A glutamine on a loop of this target, a CENP-V/GFA domain-containing protein from leotiomyceta, meets two helices of the starting minibinder at once. Elsewhere, the site offers a second polar loop and a pair of adjacent phenylalanines.

Target sequence: MPLMKGRCACDEVQYTVSLGSADEARTSLCHCSSCKRAFGTDHGLTTKVPVESYSYTKGVPRQYTQDNGVVREFCRTCGTFLCEYGEQAADKFRYLVWGTLDEKERDMVPPKGEFFCSQRAKWMPEIPGVFHKQEIKE

Starting binder, 68 residues: QPRPSEAEIRRVLRRILERTLARARENGGSSADDIRHAVFLSLPADLDPDQDDRIDAYIEELVREAFQ

Computed backbone of the complex, before any changes:
């Protein structure tokens, strides 16, 4: 199954994701205010992968741990935000910043869901064909 | 795979929220937005918010109640 690669902008930190199947990765948008601040844009965009699939193959990111237990990893040289995770699930998942995946890898993991849609910027449309509360049939 | 019951979801989410709030209080507190995000990133494998709209809705409910 796919081996995906990613890196920071300056190439000092590189990683791989080795998946047993494509279904083990899930890309989602998050419209919460915390994501907007962390990503510096109108939403967060992460690919959730099992922690065991994720390995740094060059360099070591720097970590920032928030008081609430969120850990963010980034390149200490160029500042590229690489992944985040919660301490309480640190042994389960990593949430990769989708834009740090190599270009060909991004096409393999398009968004599949949107979260906290009540906080979506008013000028941003819904993403068609992904999971929403509005799309769940009763 | 059967989805977890409402009672199971609420019990797990409340436990995660309580731990998150306790950690944040030791360090001077945290905003509702930051708490919500931390809870979302702390979900175990059997609570899949991509397939169950109850999960993010329950998170918002519980966080709102905690900050009232």
């Amino acid at each position: 199954m796919p081996l995906m690669k990613g890196r920071c902008a300056c190439d000092e930190v590189q990683y791989t994701v080795s998946l047993g199947s494509a279904d083990e990765a899930r890309t989602s948008l998050c419209h919460c205010s915390s994501c907007k601040r962390a990503f510096g844009t109108d939403h967060g965009l992460t690919t959730k992968v099992p922690v065991e699939s994720y390995s740094y193959t060059k360099g070591v990111p720097r970590q920032y741990t928030q008081d609430n237990g969120v850990v963010r990893e980034f390149c200490r040289t160029c500042g590229t935000f690489l992944c985040e995770y919660g301490e309480q699930a640190a042994d389960k998942f990593r949430y990769l910043v989708w834009g740090t995946l190599d270009e060909k890898e991004r096409d393999m993991v398009p968004p599949k869901g949107e979260f906290f849609c009540s906080q979506r910027a008013k000028w941003m449309p819904e993403i068609p064909g992904v999971f929403h509360k509005q799309e769940i049939k009763e | 795979q059967p989805r977890p019951s409402e009672a199971e979801i609420r019990r797990v989410l409340r436990r995660i929220l309580e731990r998150t709030l306790a950690r944040a209080r030791e360090n001077g507190g945290s905003s509702a937005d930051d708490i919500r995000h931390a809870v979302f990133l702390s979900l175990p494998a059997d609570l899949d918010p991509d397939q169950d709209d109850r999960i993010d809705a329950y998170i918002e409910e519980l966080v709102r109640e905690a900050f009232q």

Every structure and outcome here comes from a computer model, with nothing measured in the lab.

## Step 1: Across helices 1 and 2

What happens when the binder takes I16N, A38T, L41K and S42A? Predicted binding is sharply reduced, and the starting design stays. Originally, I16 and S42 touch the target's glutamine, Q88, A38 rests on target N68, and L41 nestles among target V70, E84, Y85 and Y95. Burying a lysine there may be costly, but the model cannot place this variant reliably, so the cause is uncertain.

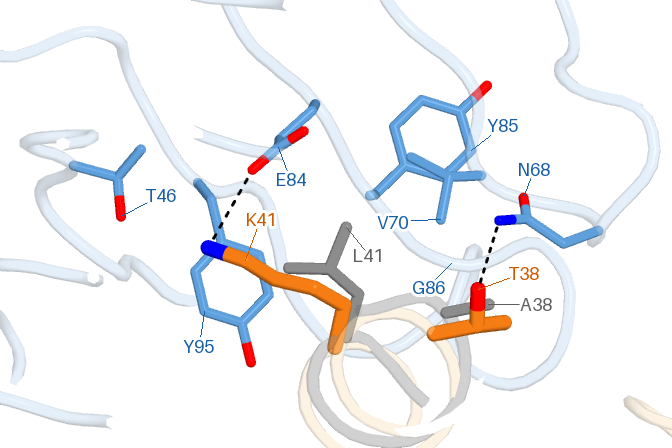
L41K and A38T, with old side chains gray, new ones orange, and target residues including N68, V70 and Y95 blue. In every panel, a dashed line is a polar contact in that particular model; a bond that most other predictions lack is treated as absent in the text.

## Step 2: A charge reversal

How do A24I in helix 1 and D34K in helix 2 fare? The pair is predicted to diminish binding and is dropped. I24 leans on target N68, while K34 trades the aspartate's hydrogen bond to target S34 for a salt bridge with target D67. The original bond may be worth more than an ion pair competing with water.

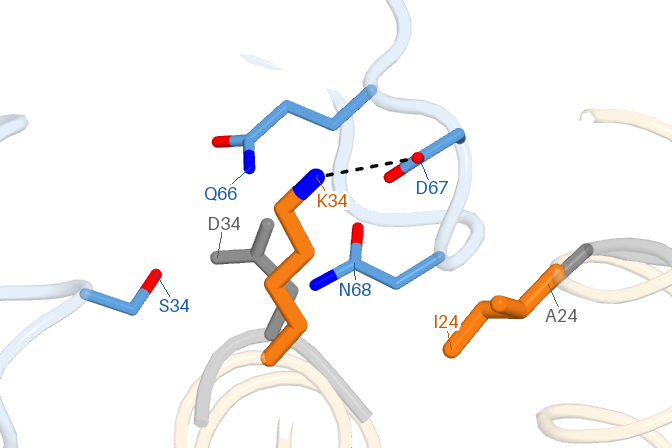
D34K and A24I beside target S34, D67 and N68.

## Step 3: Two hydroxyls replaced

What about T20H with S42E? By the model, this variant is far less likely to bind, so it is discarded. T20 hydrogen-bonds to target Q88 from helix 1, and S42 touches it from helix 2. Larger side chains might crowd the glutamine, though there is no dependable structure to check.

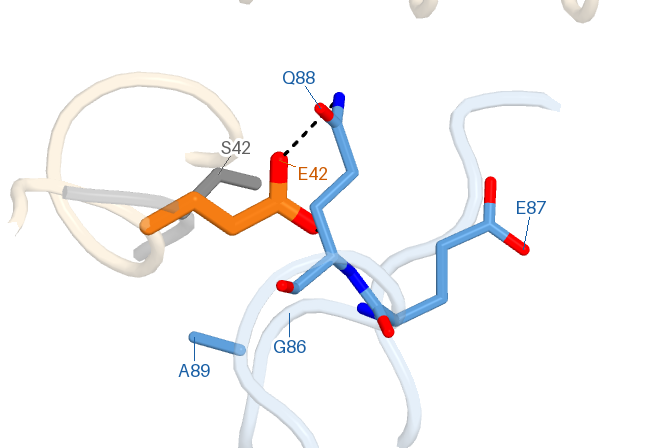
S42E beside target G86, E87, Q88 and A89.

## Step 4: One aspartate in, one out

What do S42D in helix 2 and D56I in helix 3 do? They are predicted to boost binding, and both enter the best design so far. Where serine simply rested against target Q88, D42 hydrogen-bonds to that side chain and to the backbone of target E87 and Q88. I56 gives up target K133 but stays on target F115 and F116. Carboxylates suit backbone NH groups and hydrocarbons suit aromatic rings, so either change could be responsible.

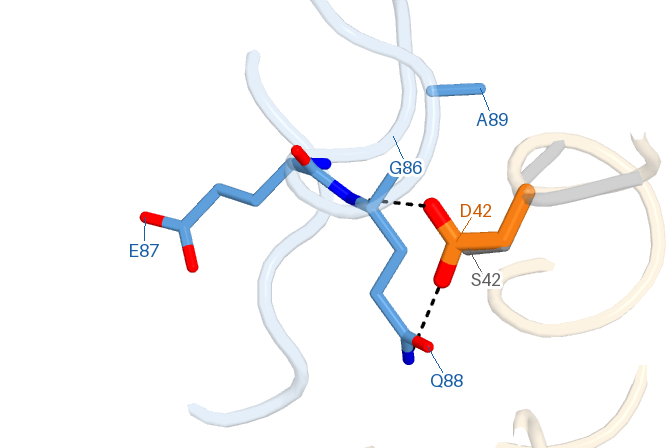
S42D with the target segment from G86 to A89.

## Step 5: Swapping charged side chains

How does the binder respond to R15K, R36K, D42E and E60R? Predicted binding is reduced, and none is kept. Position 15 stays off the interface. K36 adds a hydrogen bond to target Q119, and R60 reaches target S118 and E138. E42 exchanges the bond to target Q88's side chain for one to target A89's backbone. The longer acid may fit less well, but the contacts give no clear explanation.

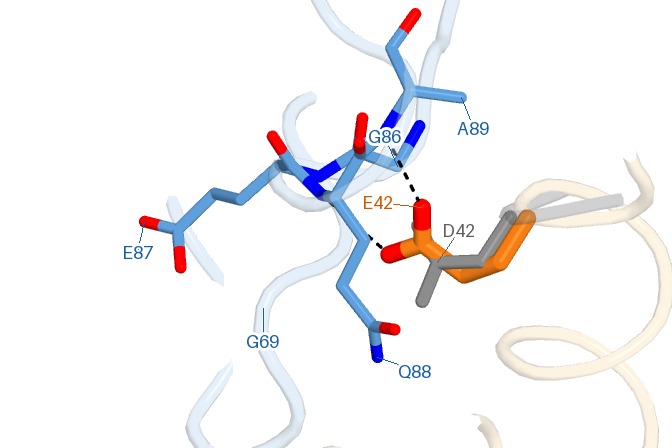
D42E near target E87, Q88 and A89.

## Step 6: Branched side chains

Where do A38V in helix 2 and D53I in helix 3 lead? They are predicted to be harmful and are set aside. V38 adds target V70 to its contact with N68, and I53 settles on target F131 and K133, which the aspartate only grazed. However, binder D34 loses its backbone hydrogen bond to target N68, suggesting that added bulk disturbs the neighbors.

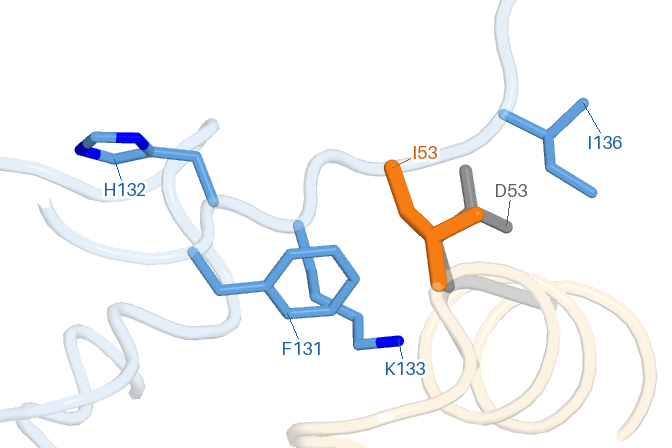
D53I next to target F131, K133 and I136.

## Step 7: Two alanines replaced

Do A45S and A57Y make a difference? Predicted binding is essentially unchanged, so both alanines stay. In the loop after helix 2, S45 loosens the contact with target F93. In helix 3, Y57 reaches target I136 from a position that had no steady partner. The loss and gain may cancel, or both may be minor.

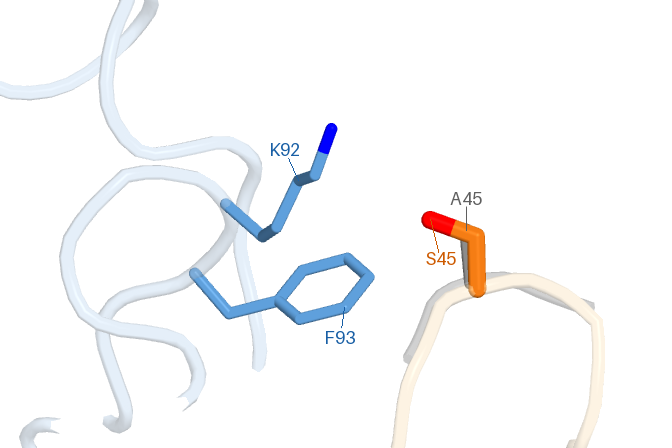
A45S beside target K92 and F93.

## Step 8: Along the whole chain

What comes of I16F, A38G, Q51L and D53H? The set is predicted to diminish binding greatly and is rejected. L51 gains contact with target R26 and H53 stays peripheral, while G38 largely lets go of target N68. F16 touches target Q88, but the hydrogen bonds to it from position 16's backbone and from T20 vanish, although binder R19 forms one. Binder R23 also loses its bonds to the target backbone, so helix 1 may have shifted.

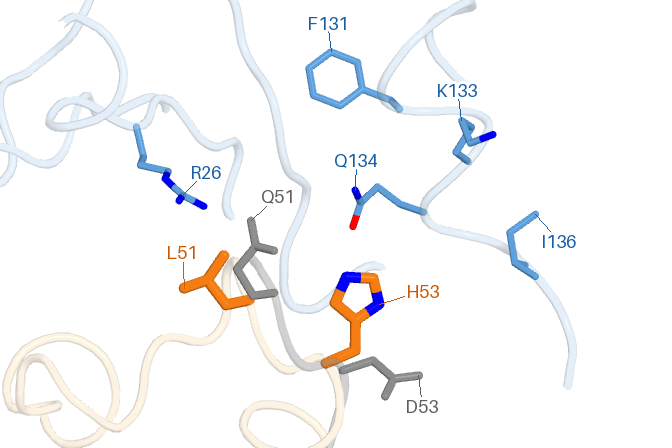
D53H and Q51L with target R26, F131, K133 and Q134.

## Step 9: Removing charges

What if R23A, D33S, D34L and R36L arrive together? The model finds binding less likely, and the charges stay. Alanine cannot reproduce R23's salt bridge from helix 1 to target E87, or its bonds to the backbone of target Q66 and D67. In helix 2, L34 loses the bond to target S34, position 33 loosens, and L36 still touches target F116. The missing polar links are a plausible cause.

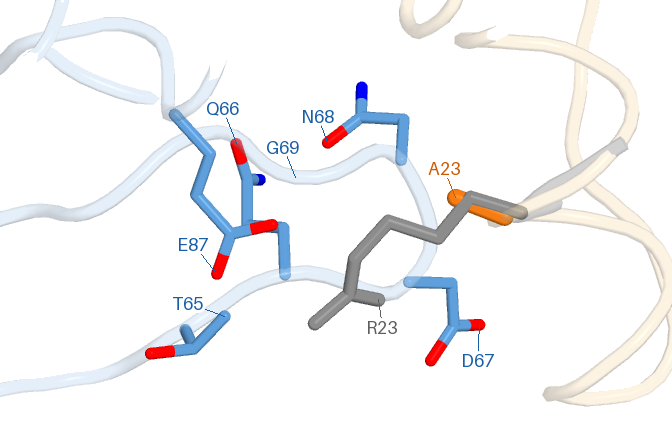
R23A among target Q66, D67, G69 and E87.

## Step 10: Acids on helix 3

What is the effect of D53E with I56D? Predicted binding is reduced, so neither carries forward. E53 makes closer contact with target F131 and reaches I136. D56 hydrogen-bonds to the backbone of target F116 but leaves F115. This hints that isoleucine contributed in step 4, though again it is not changed alone.

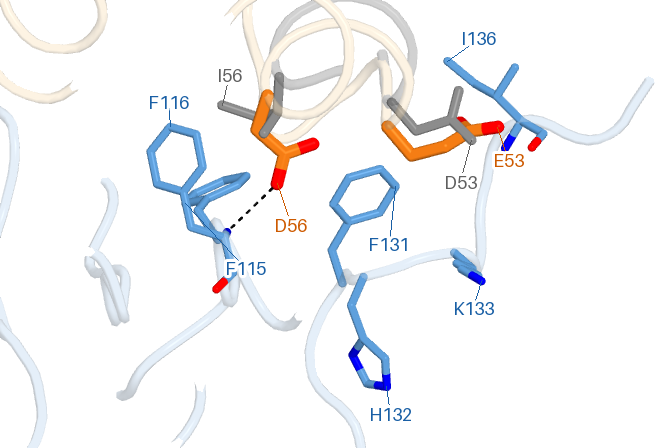
I56D and D53E near target F115, F116, F131 and I136.

## Step 11: Around the binder's loop

How do R36Q, A45P, Q51E and D53G play out? They are predicted to be helpful, and all four join the best design so far. In the loop, P45 keeps target F93 and adds K92, while E51 turns a glancing contact with target R26 into a salt bridge. Q36 lies against target F116 as the arginine did, and G53 remains marginal. The ion pair and proline's rigidity could both contribute, but their effects cannot be separated.

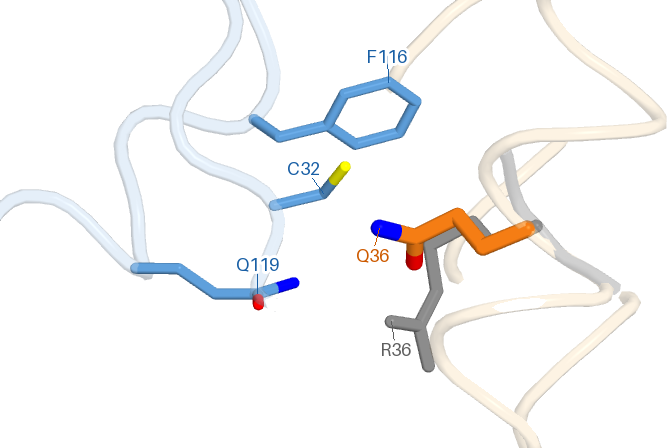
R36Q with target C32, F116 and Q119.

## Step 12: The binder's front half

What follows from R3D, I16H, T20L and I35L? Predicted binding falls steeply, and the changes are abandoned. Positions 3 and 35 have little or no target contact either way. H16 and L20 both lose their positions' hydrogen bonds to target Q88, and leucine has no hydroxyl to offer. That seems the likeliest cost, though binder E51's salt bridge also disappears.

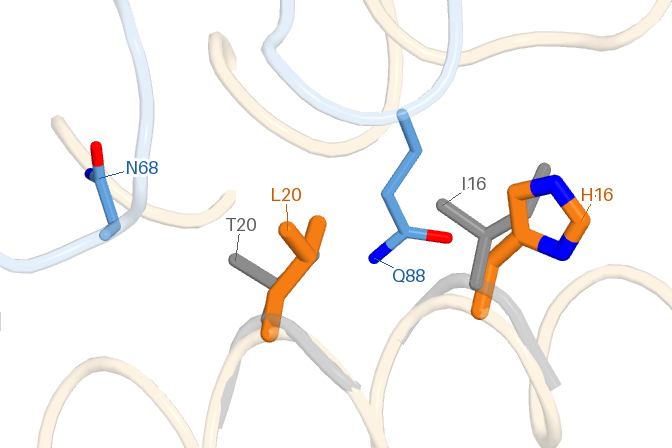
T20L and I16H beside target N68 and Q88.

## Step 13: Neighboring histidines

How does the design take R3E, R23H, A24H and L43I? It is less likely to bind, by the model, so the best design so far stands. H23 keeps a bond to target D67's backbone but loses target Q66 and E87, probably because histidine is shorter and mostly neutral. H24 leaves target N68, while E3 stays clear and I43 only brushes the target.

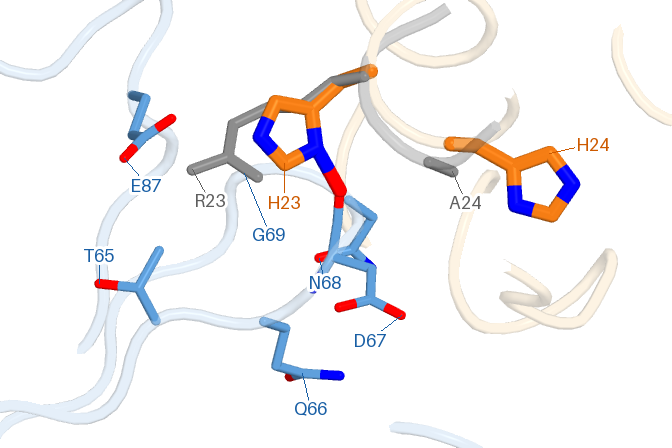
R23H and A24H near target Q66, D67, N68 and E87.

## Step 14: Arginines, a proline and a glutamine

What do A24R, H37R, D50P and I56Q bring? They are predicted to diminish binding and are not adopted. In helix 2, R37 replaces histidine's hydrogen bond to target E84 with a salt bridge but loses target S34. R24 leaves target N68, P50 adds target R26, and Q56 adds a bond to target F116's backbone. Binder F40 and I59 lose aromatic contacts, so a poorer overall fit may outweigh the gains.

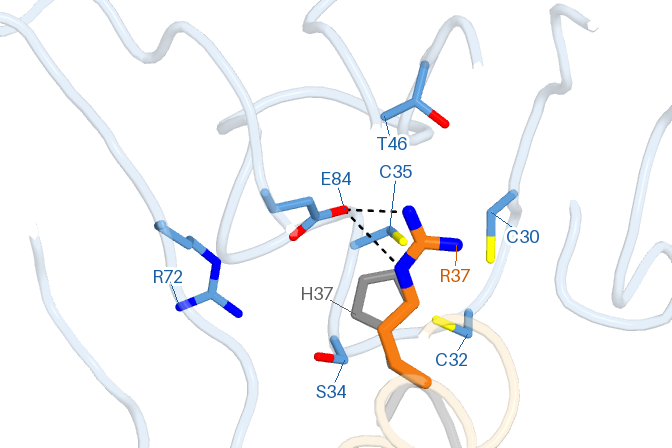
H37R among target C32, S34, C35 and E84.

## Step 15: Resizing side chains

What about F40L, L41A, D50E and I56L? The combination is predicted to be harmful and is left behind. In helix 2, L40 keeps target F116 but loses Y95 and F115, and A41 only skims the surface leucine covered. E50 gains a hydrogen bond to target S28, and L56 retains both phenylalanines. Thinner hydrophobic packing is the likely problem.

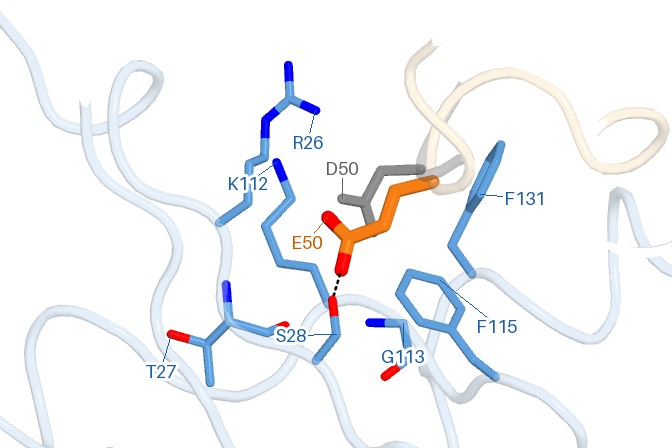
D50E with target R26, S28, G113 and F115.

## Step 16: A histidine and a serine

Where do L41H and P44S leave the binder? Predicted binding is reduced, and neither is retained. H41 hydrogen-bonds to target E84 but loses V70 and Y85, while loop position 44 hardly meets target F93 in either form. Like the lysine and alanine variants, this suggests that position 41 needs nonpolar bulk.

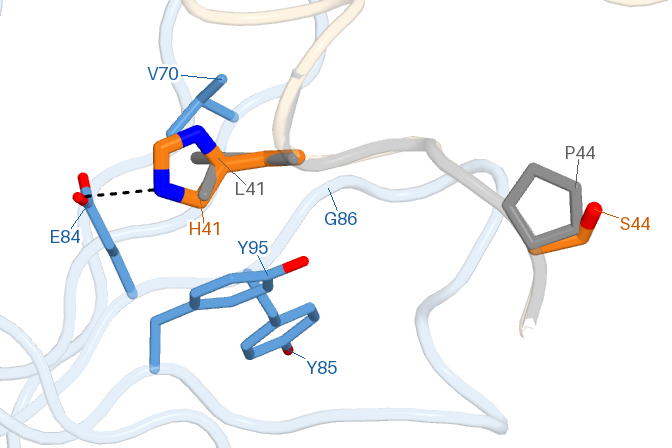
L41H and P44S with target V70, E84, Y85 and Y95.

## What this target wants

The overall best design comes from step 11 and carries R36Q, S42D, A45P, Q51E, D53G and D56I. Its predicted binding is greatly improved over the start, with a confidently modelled interface.

Final sequence: QPRPSEAEIRRVLRRILERTLARARENGGSSADDIQHAVFLDLPPDLDPDEDGRIIAYIEELVREAFQ

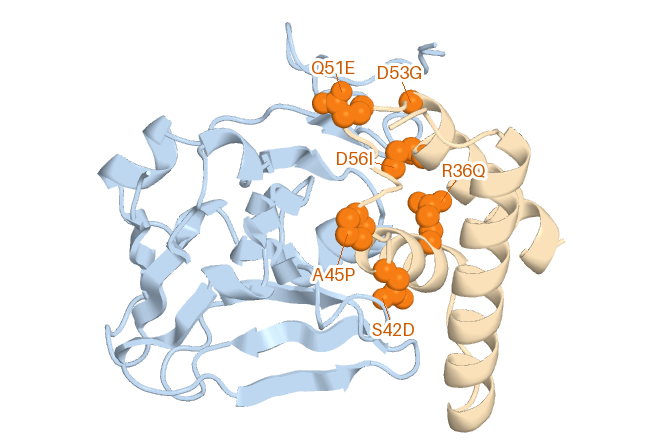
The final complex, with the target pale blue, the binder pale orange and side chains that differ from the start as orange spheres.

Every step combines changes, so preferences at single positions are inferences. The predictions favor a binder that surrounds target Q88 with hydrogen bonds, from I16's backbone, T20's small hydroxyl and D42's short carboxylate. Every large predicted loss includes a change at 16 or 20.

They also favor a long, positive R23 spanning target Q66, D67 and E87, with D34 and H37 bonding to target S34 and E84. Nonpolar bulk belongs at L41, against target V70 and Y95, and at F40 and I56, against target F115 and F116. In the binder's loop, proline at 45 and an acid at 51 facing target R26 appear useful.

The predictions argue against enlarging position 20, shortening R23, or making L41 small or polar. Extra contacts at the edges seldom seem to repay the loss of these central ones.